User: The target is bacterial holo-[acyl-carrier-protein] synthase.

Target sequence: MITGSGIDIVEIKRLQQAIERWGDAFLKKVFTDKELAYSQGKRYPLQHLAARFAAKEAVFKAFGTNPKLNFKDIEISNDSYGRPYCSIKENMSPILLSMSHSHEYAVASAIIQEKKR

Starting minibinder: GLVKVRVLNEENGPLSEEELEAIEEYIAREEGTDDASVEVVKPPEADFLVLVVANPKKPNRYDVYFFNAEEGEGVFLKIFSTREAAVDYAERFL

Structure prediction before any mutation:
């Protein structure tokens, strides 16, 4: 059973401006080291960072209420097939992610399913 | 000043008078009004502030900025339709 859903869109230019202004200070407040390493290994790191930022926001929205988490508490990764998934400490609910981007925007959606067990 | 500024998480210290003036000047310029209200989140160990801005000329709109008080410059990040959503967003940077 679906218990929540969220969608978010990120204007890549705005993220770029924050990164240009604050560098690591901004990046380390939002992204985990694993997320930074993954994106920095890509041809277009900024698009991958923007997609992860949008995905974190989509997850926050899907909870519907304040889950008392920070951006770094939601880690976005890719499996061996390249599919995105998120990891949240102590979260038992399955979360389905989808992400896409153009040269100007990144978008993500999240669907939270009923806890199992 | 005319722009009203208040800190949401005072446990990380108050804003200095210089920081308050910088916020007031920046937001008055960016919003085109001296009547805006600003709520500030001050993340620990960070050189930026997160500003939640309510402009009375733009009802049901709350703009979120990242701001460097020493440089007097910031970056607009996102818009919310409720104060609660904007504050929740700002607090995710703590």
């Amino acid at each position: 059973m679906i218990t929540g859903s969220g969608i978010d869109i990120v204007e890549i230019k705005r993220l770029q401006q924050a990164i240009e202004r604050w560098g690591d200070a901004f990046l380390k407040k939002v992204f985990t080291d694993k997320e930074l390493a993954y994106s920095q290994g890509k041809r277009y790191p900024l698009q991958h960072l923007a997609a992860r930022f949008a995905a974190k926001e989509a997850v926050f929205k899907a909870f519907g209420t304040n889950p008392k988490l920070n951006f770094k508490d939601i880690e976005i990764s890719n499996d061996s097939y390249g599919r995105p998934y998120c990891s949240i400490k102590e979260n038992m609910s399955p979360i389905l992610l989808s992400m896409s981007h153009s040269h100007e925007y990144a978008v993500a959606s999240a669907i939270i399913q009923e806890k199992k067990r | 000043g005319l722009v009203k500024v208040r800190v949401l998480n005072e446990e990380n210290g108050p804003l200095s008078e210089e920081e308050l003036e910088a916020i007031e000047e920046y937001i008055a310029r960016e919003e085109g009004t001296d009547d805006a209200s600003v709520e500030v989140v001050k993340p620990p160990e960070a050189d930026f502030l997160v500003l939640v801005v309510a402009n009375p000329k733009k009802p049901n709109r709350y703009d979120v900025y990242f701001f460097n008080a020493e440089e007097g410059e910031g970056v607009f990040l996102k818009i919310f339709s409720t104060r609660e959503a904007a504050v929740d967003y700002a607090e995710r940077f703590l």

Advisor: All the structures and binding effects discussed here are predicted by computation, not measured.

User: Binder F93, in helix 2, rests against target V30, F53 and F71. What does F93V do?

Advisor: It is predicted to be damaging, so the starting design remains the current lead. The variant cannot be placed reliably on the target, but valine is probably too short to fill this hydrophobic patch.

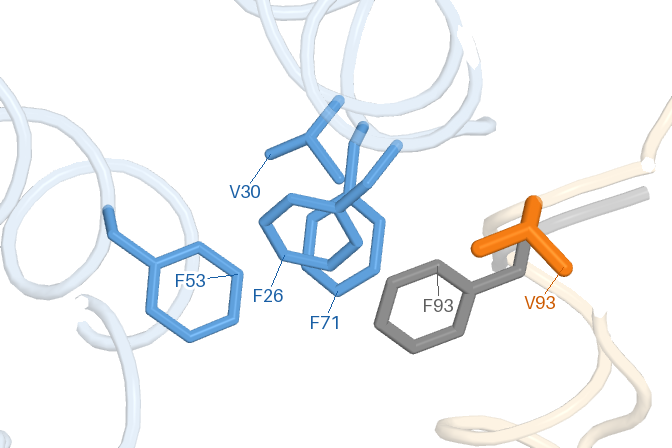
F93V is shown with the old side chain gray, the new one orange, and target F26, V30, F53 and F71 blue. These views use one predicted model apiece and draw its polar contacts as dashes; the text goes by what most predictions agree on, which may be fewer bonds.

User: What about F66E? This strand 4 phenylalanine touches target W22 and F26.

Advisor: The modelled interaction gets much weaker, and the replacement is dropped. No dependable binding geometry emerges. Burying a charge against aromatic rings would likely be costly.

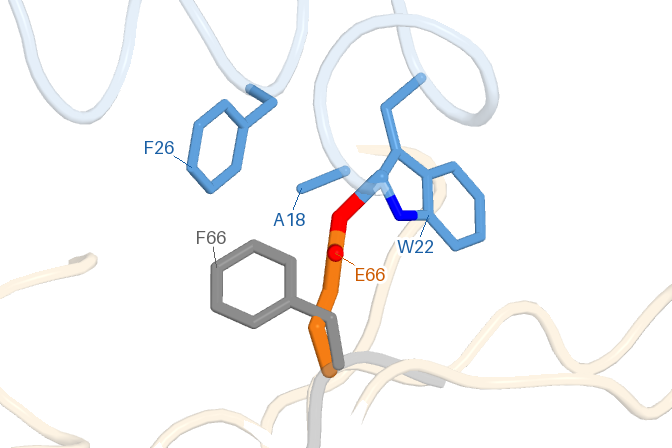
F66E is shown beside target A18, W22 and F26.

User: On the same strand, N68 lies against target W22. How does N68L fare?

Advisor: It is expected to reduce affinity, so N68 stays. Leucine might seem a natural partner for tryptophan, but the modelled placement is too uncertain to explain the result.

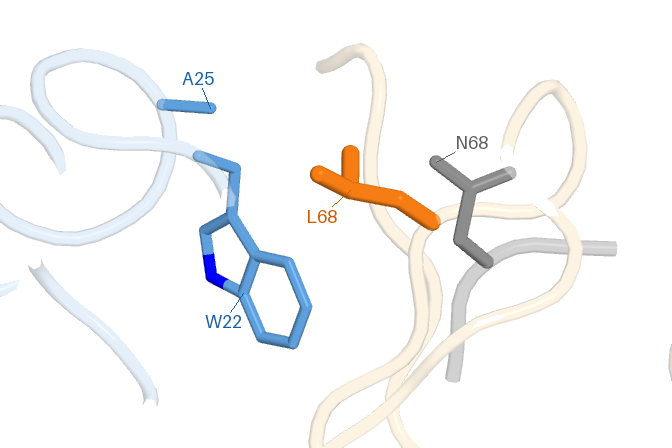
N68L appears with target W22 and A25.

User: Binder Y89, in helix 2, contacts target E57 and F71. What happens with Y89K?

Advisor: The modelled interface deteriorates, and the lead is unchanged. There is no trustworthy arrangement to inspect. Lysine could in principle pair with target E57, but its charge may sit poorly beside F71.

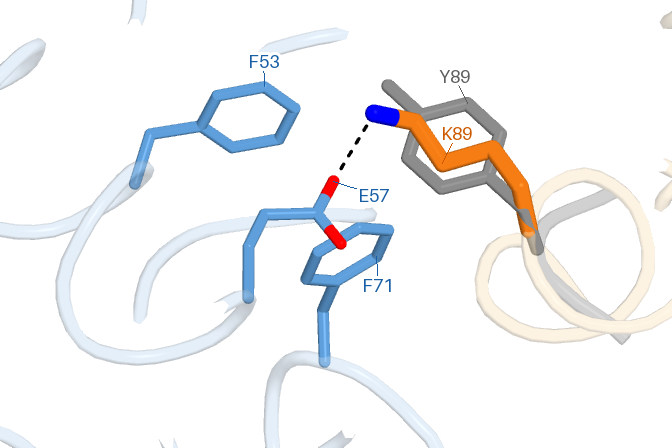
Y89K is drawn with target F53, E57 and F71.

User: And V75L, on strand 5, where valine meets target Q17 and W22?

Advisor: It is predicted to be tolerated, without benefit, and is not kept. Leucine retains both contacts and reaches target A18. Elsewhere, binder F76 loses target R14, and binder Y89 and R92 lose target E57, which may offset the added packing.

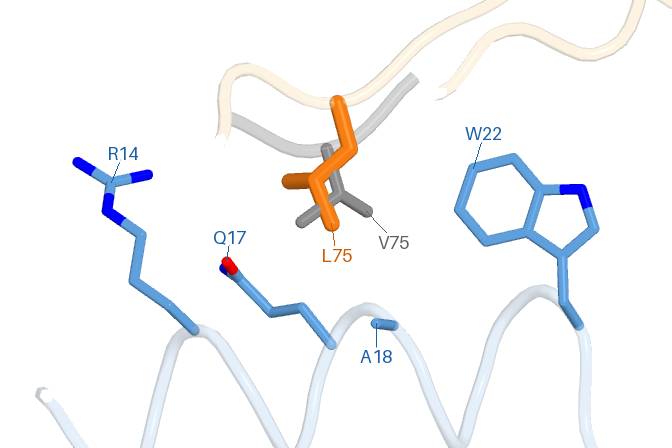
V75L is shown among target R14, Q17, A18 and W22.

User: Its neighbour F76 leans on target R14. What is the effect of F76L?

Advisor: The modelled interaction gets stronger, making this the current lead. L76 still lies against target R14 and adds a backbone hydrogen bond to it, perhaps because a smaller side chain lets the strand settle closer. Binder E73 now meets target R21, while binder D88 loses target N66.

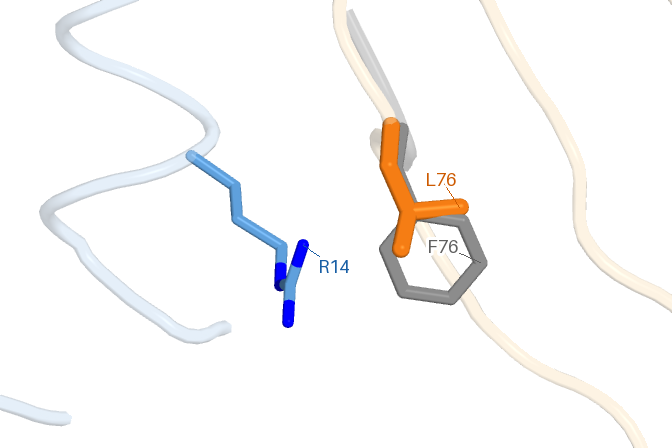
F76L appears next to target R14.

User: What if binder Y89, against target E57 and F71, takes the replacement Y89N?

Advisor: Predicted affinity is about the same, so tyrosine stays. N89 hydrogen-bonds to target E57, while the ring's packing and binder R92's backbone bond to target F71 disappear. The new polar contact may compensate for those losses.

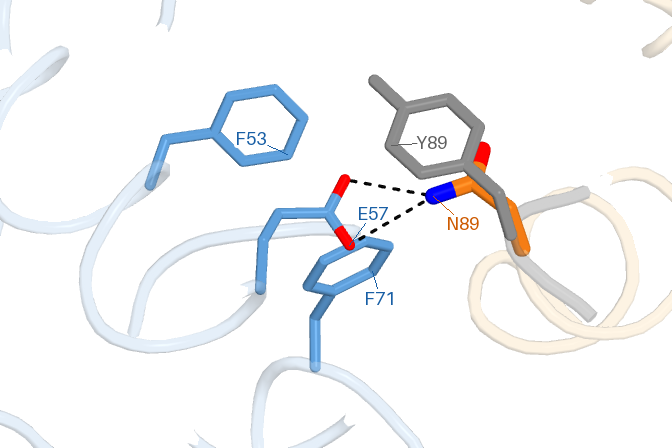
Y89N is shown facing target F53, E57 and F71.

User: How about Y89F, removing just the hydroxyl from that ring beside target E57 and F71?

Advisor: This is expected to enhance affinity, and it joins F76L in the lead. F89 keeps both contacts and adds target F53, while binder L77 reaches target F26. Without a hydroxyl to accommodate, the ring probably fits better among the aromatic side chains.

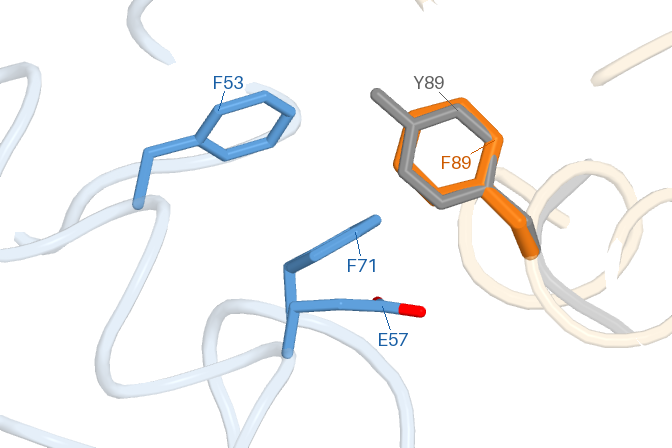
Y89F is drawn among target F53, E57 and F71.

User: Binder E73, on strand 5, only grazes target R21. Does E73Q matter?

Advisor: The modelled interaction is essentially unchanged, and the lead keeps E73. Q73 has no persistent target contact. The original contact was apparently too marginal to contribute much.

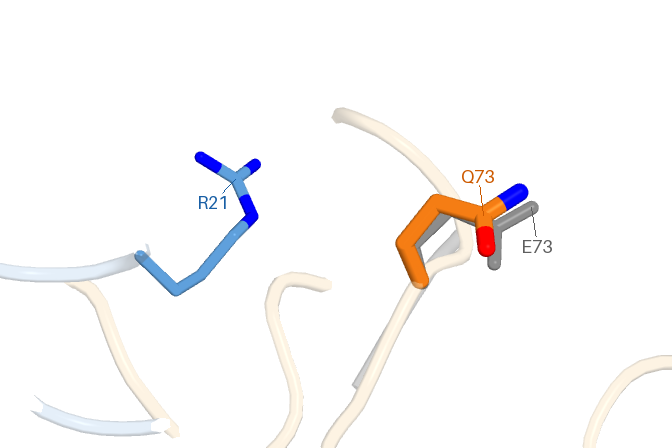
E73Q is shown near target R21.

User: Binder F89 now touches target F53, E57 and F71. What does F89W do?

Advisor: It is predicted to be severely damaging, so F89 stays. Tryptophan keeps those partners and hydrogen-bonds to target E57. Binder K78 gains a salt bridge to that glutamate but loses its bond to the target I9 backbone. These contacts do not explain so large a decline, though the bigger ring may crowd the site.

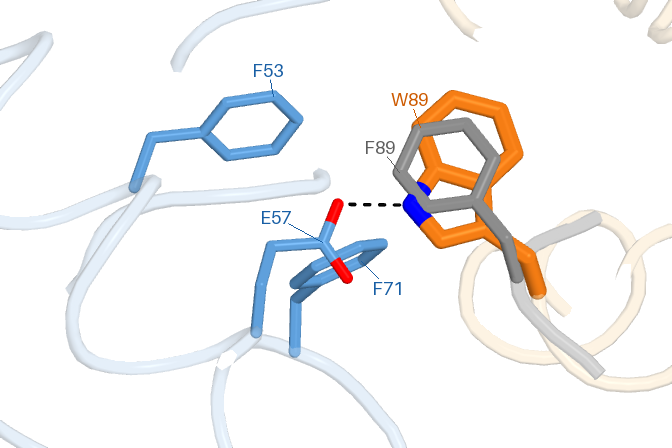
F89W appears with target F53, E57 and F71.

User: Back on strand 4, F66 sits against target W22 and F26. What about F66L?

Advisor: The modelled interface improves, and F66L is carried forward. Leucine touches the same rings. Binder F48 and F93 gain contact with target F26, while binder L77 loses target R14 and F26. Unlike glutamate, leucine keeps the patch nonpolar, and its smaller size may let its neighbours close in.

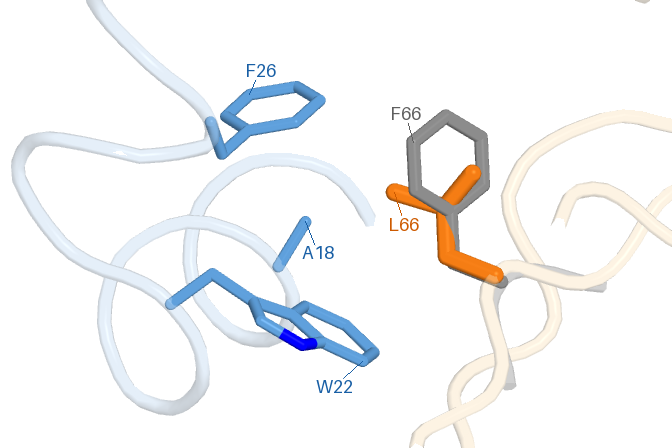
F66L is drawn beside target A18, W22 and F26.

User: Binder K78, on strand 5, forms a salt bridge with target D8 and a hydrogen bond to the target I9 backbone. How does K78L compare?

Advisor: Affinity is expected to fall, so lysine is retained. L78 trades those bonds for packing against target F53 and E57, and binder R92 loses its backbone bond with target F71. This acidic region probably prefers a positive partner to a hydrocarbon.

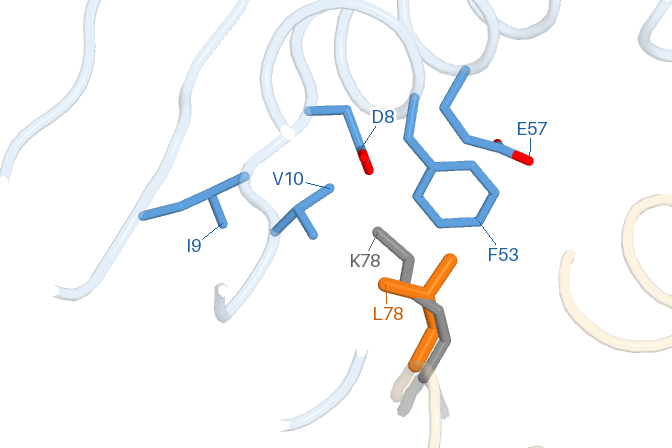
K78L is shown with target D8, I9, V10, F53 and E57.

User: What about N68D/R92M? Binder N68 touches target W22. Binder R92, in helix 2, makes a salt bridge with target E57, lies against target F60 and F71, and shares a backbone hydrogen bond with the latter.

Advisor: The pair is predicted to be advantageous, and both enter the current lead. D68 stays against target W22 and forms a salt bridge with target R21, which binder E71 gives up. M92 loses arginine's salt bridge but preserves the packing and backbone bond. Binder D47 also gains target W22 and A25, and binder L77 regains target R14. Either the new charge pairing or a less polar residue against the rings could be responsible, since neither replacement is tested alone.

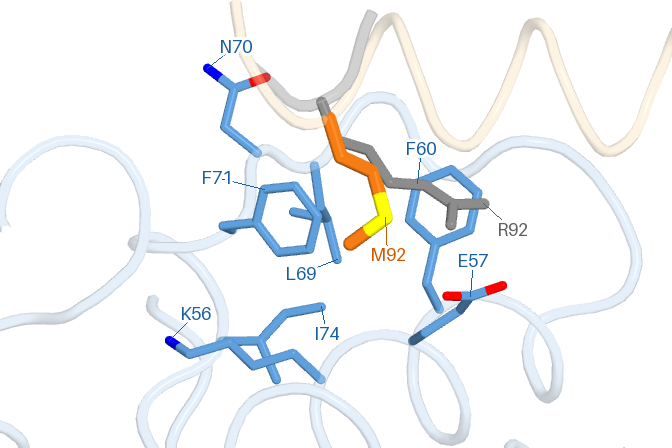
R92M is shown with nearby target residues, including E57, F60 and F71.

User: Binder D68 now pairs with target R21 and touches W22, and binder E73 also rests on that arginine. What follows from D68W/E73Q?

Advisor: The modelled interface deteriorates sharply, and neither is kept. W68 touches target W22 without the salt bridge, and Q73 hydrogen-bonds to target R21. Binder D47 and L77 lose their contacts, although binder L94 gains a backbone bond to target K29. Because E73Q alone is neutral in an earlier lead, D68W is the likelier cause, but removing both negative charges near the arginine may also matter.

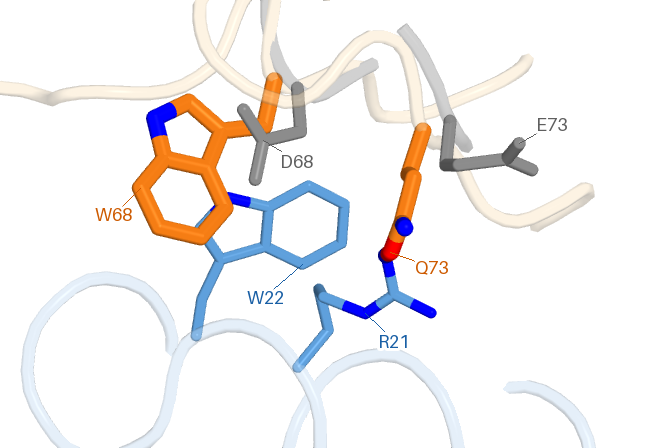
D68W/E73Q is drawn beside target R21 and W22.

User: And K78Y/D88Y? Binder K78 bonds to target D8, E57 and the I9 backbone. Binder D88, in helix 2, touches target F60 and hydrogen-bonds to target N66.

Advisor: Together they are expected to reduce affinity, leaving the lead as it is. Y78 hydrogen-bonds to target D8 and contacts V10 and F53, but cannot form the salt bridges. Y88 touches target F60 and N66 without the hydrogen bond, and binder L76 loses its backbone bond to target R14. Losing lysine's charge would fit the K78L result, though D88Y may contribute.

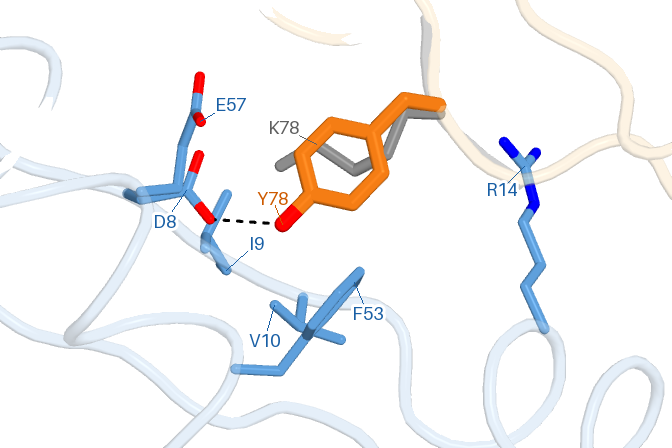
K78Y appears among target D8, I9, V10, R14, F53 and E57.

User: Binder D68 has its salt bridge to target R21 and contact with W22, while binder V75 meets target Q17 and W22. How does D68Q/V75T fare?

Advisor: The modelled interaction gets weaker, so the variant is set aside. Q68 still touches target W22 but offers R21 only a neutral hydrogen bond. T75 keeps target Q17 and hydrogen-bonds to W22 instead of packing against it. Binder D47 loses its backbone bond to that tryptophan, and binder L77 loses target R14. The cost may come from lost charge, lost nonpolar contact or both.

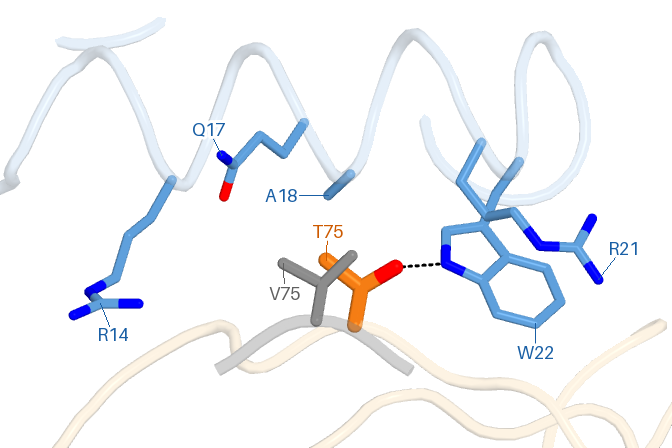
V75T is shown with target R14, Q17, A18, R21 and W22.

User: In the current lead, F93 lies against target F26, V30 and F71. What does F93S do?

Advisor: It is predicted to be damaging, and F93 stays. S93 makes a backbone hydrogen bond to target K29 but none of the ring's contacts. Binder L77 loses target R14, binder K78 its salt bridge to target E57, and binder D88 its hydrogen bond to target N66. Like valine, serine probably leaves the patch underfilled.

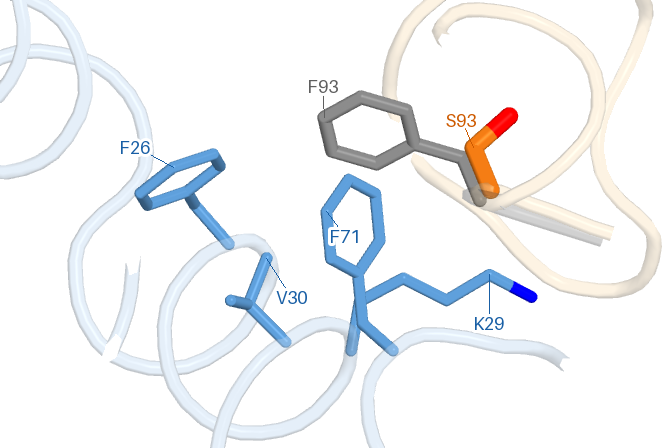
F93S is drawn with target F26, K29, V30 and F71.

User: Which variant is best overall?

Advisor: The one carrying F66L/N68D/F76L/Y89F/R92M. Its interface is confidently modelled, and its predicted interaction is far stronger than the starting design's.

Final sequence: GLVKVRVLNEENGPLSEEELEAIEEYIAREEGTDDASVEVVKPPEADFLVLVVANPKKPNRYDVYLFDAEEGEGVLLKIFSTREAAVDFAEMFL

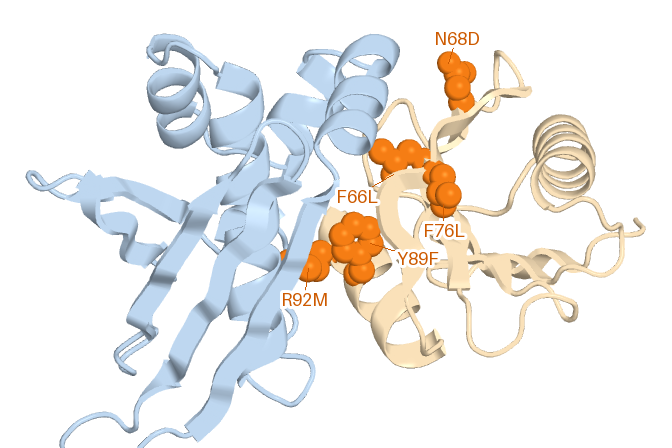
The whole final complex is shown with the target pale blue, the binder pale orange, and the side chains that differ from the start as orange spheres.

User: What does this target want from a binder?

Advisor: The predictions favor hydrophobic side chains of well-matched size on the target's aromatic patches. In binder helix 2, that means phenylalanine at 89 against target F53 and F71, and at 93 against target F26, V30 and F71. On the binder's strands, leucine is preferred to phenylalanine at 66, facing target W22 and F26, and at 76, beside target R14.

Around that core, they favor complementary charges: binder K78 for target D8 and E57, and probably binder D68 for target R21. The predicted gain from D68 is seen only together with binder M92, which lies against target F60 and F71.

On the binder, the predictions argue against glutamate at 66, leucine at 68 or 78, lysine or tryptophan at 89, and small residues at 93. Paired replacements also suggest, less directly, keeping the negative charge at 68 and a nonpolar side chain at 75.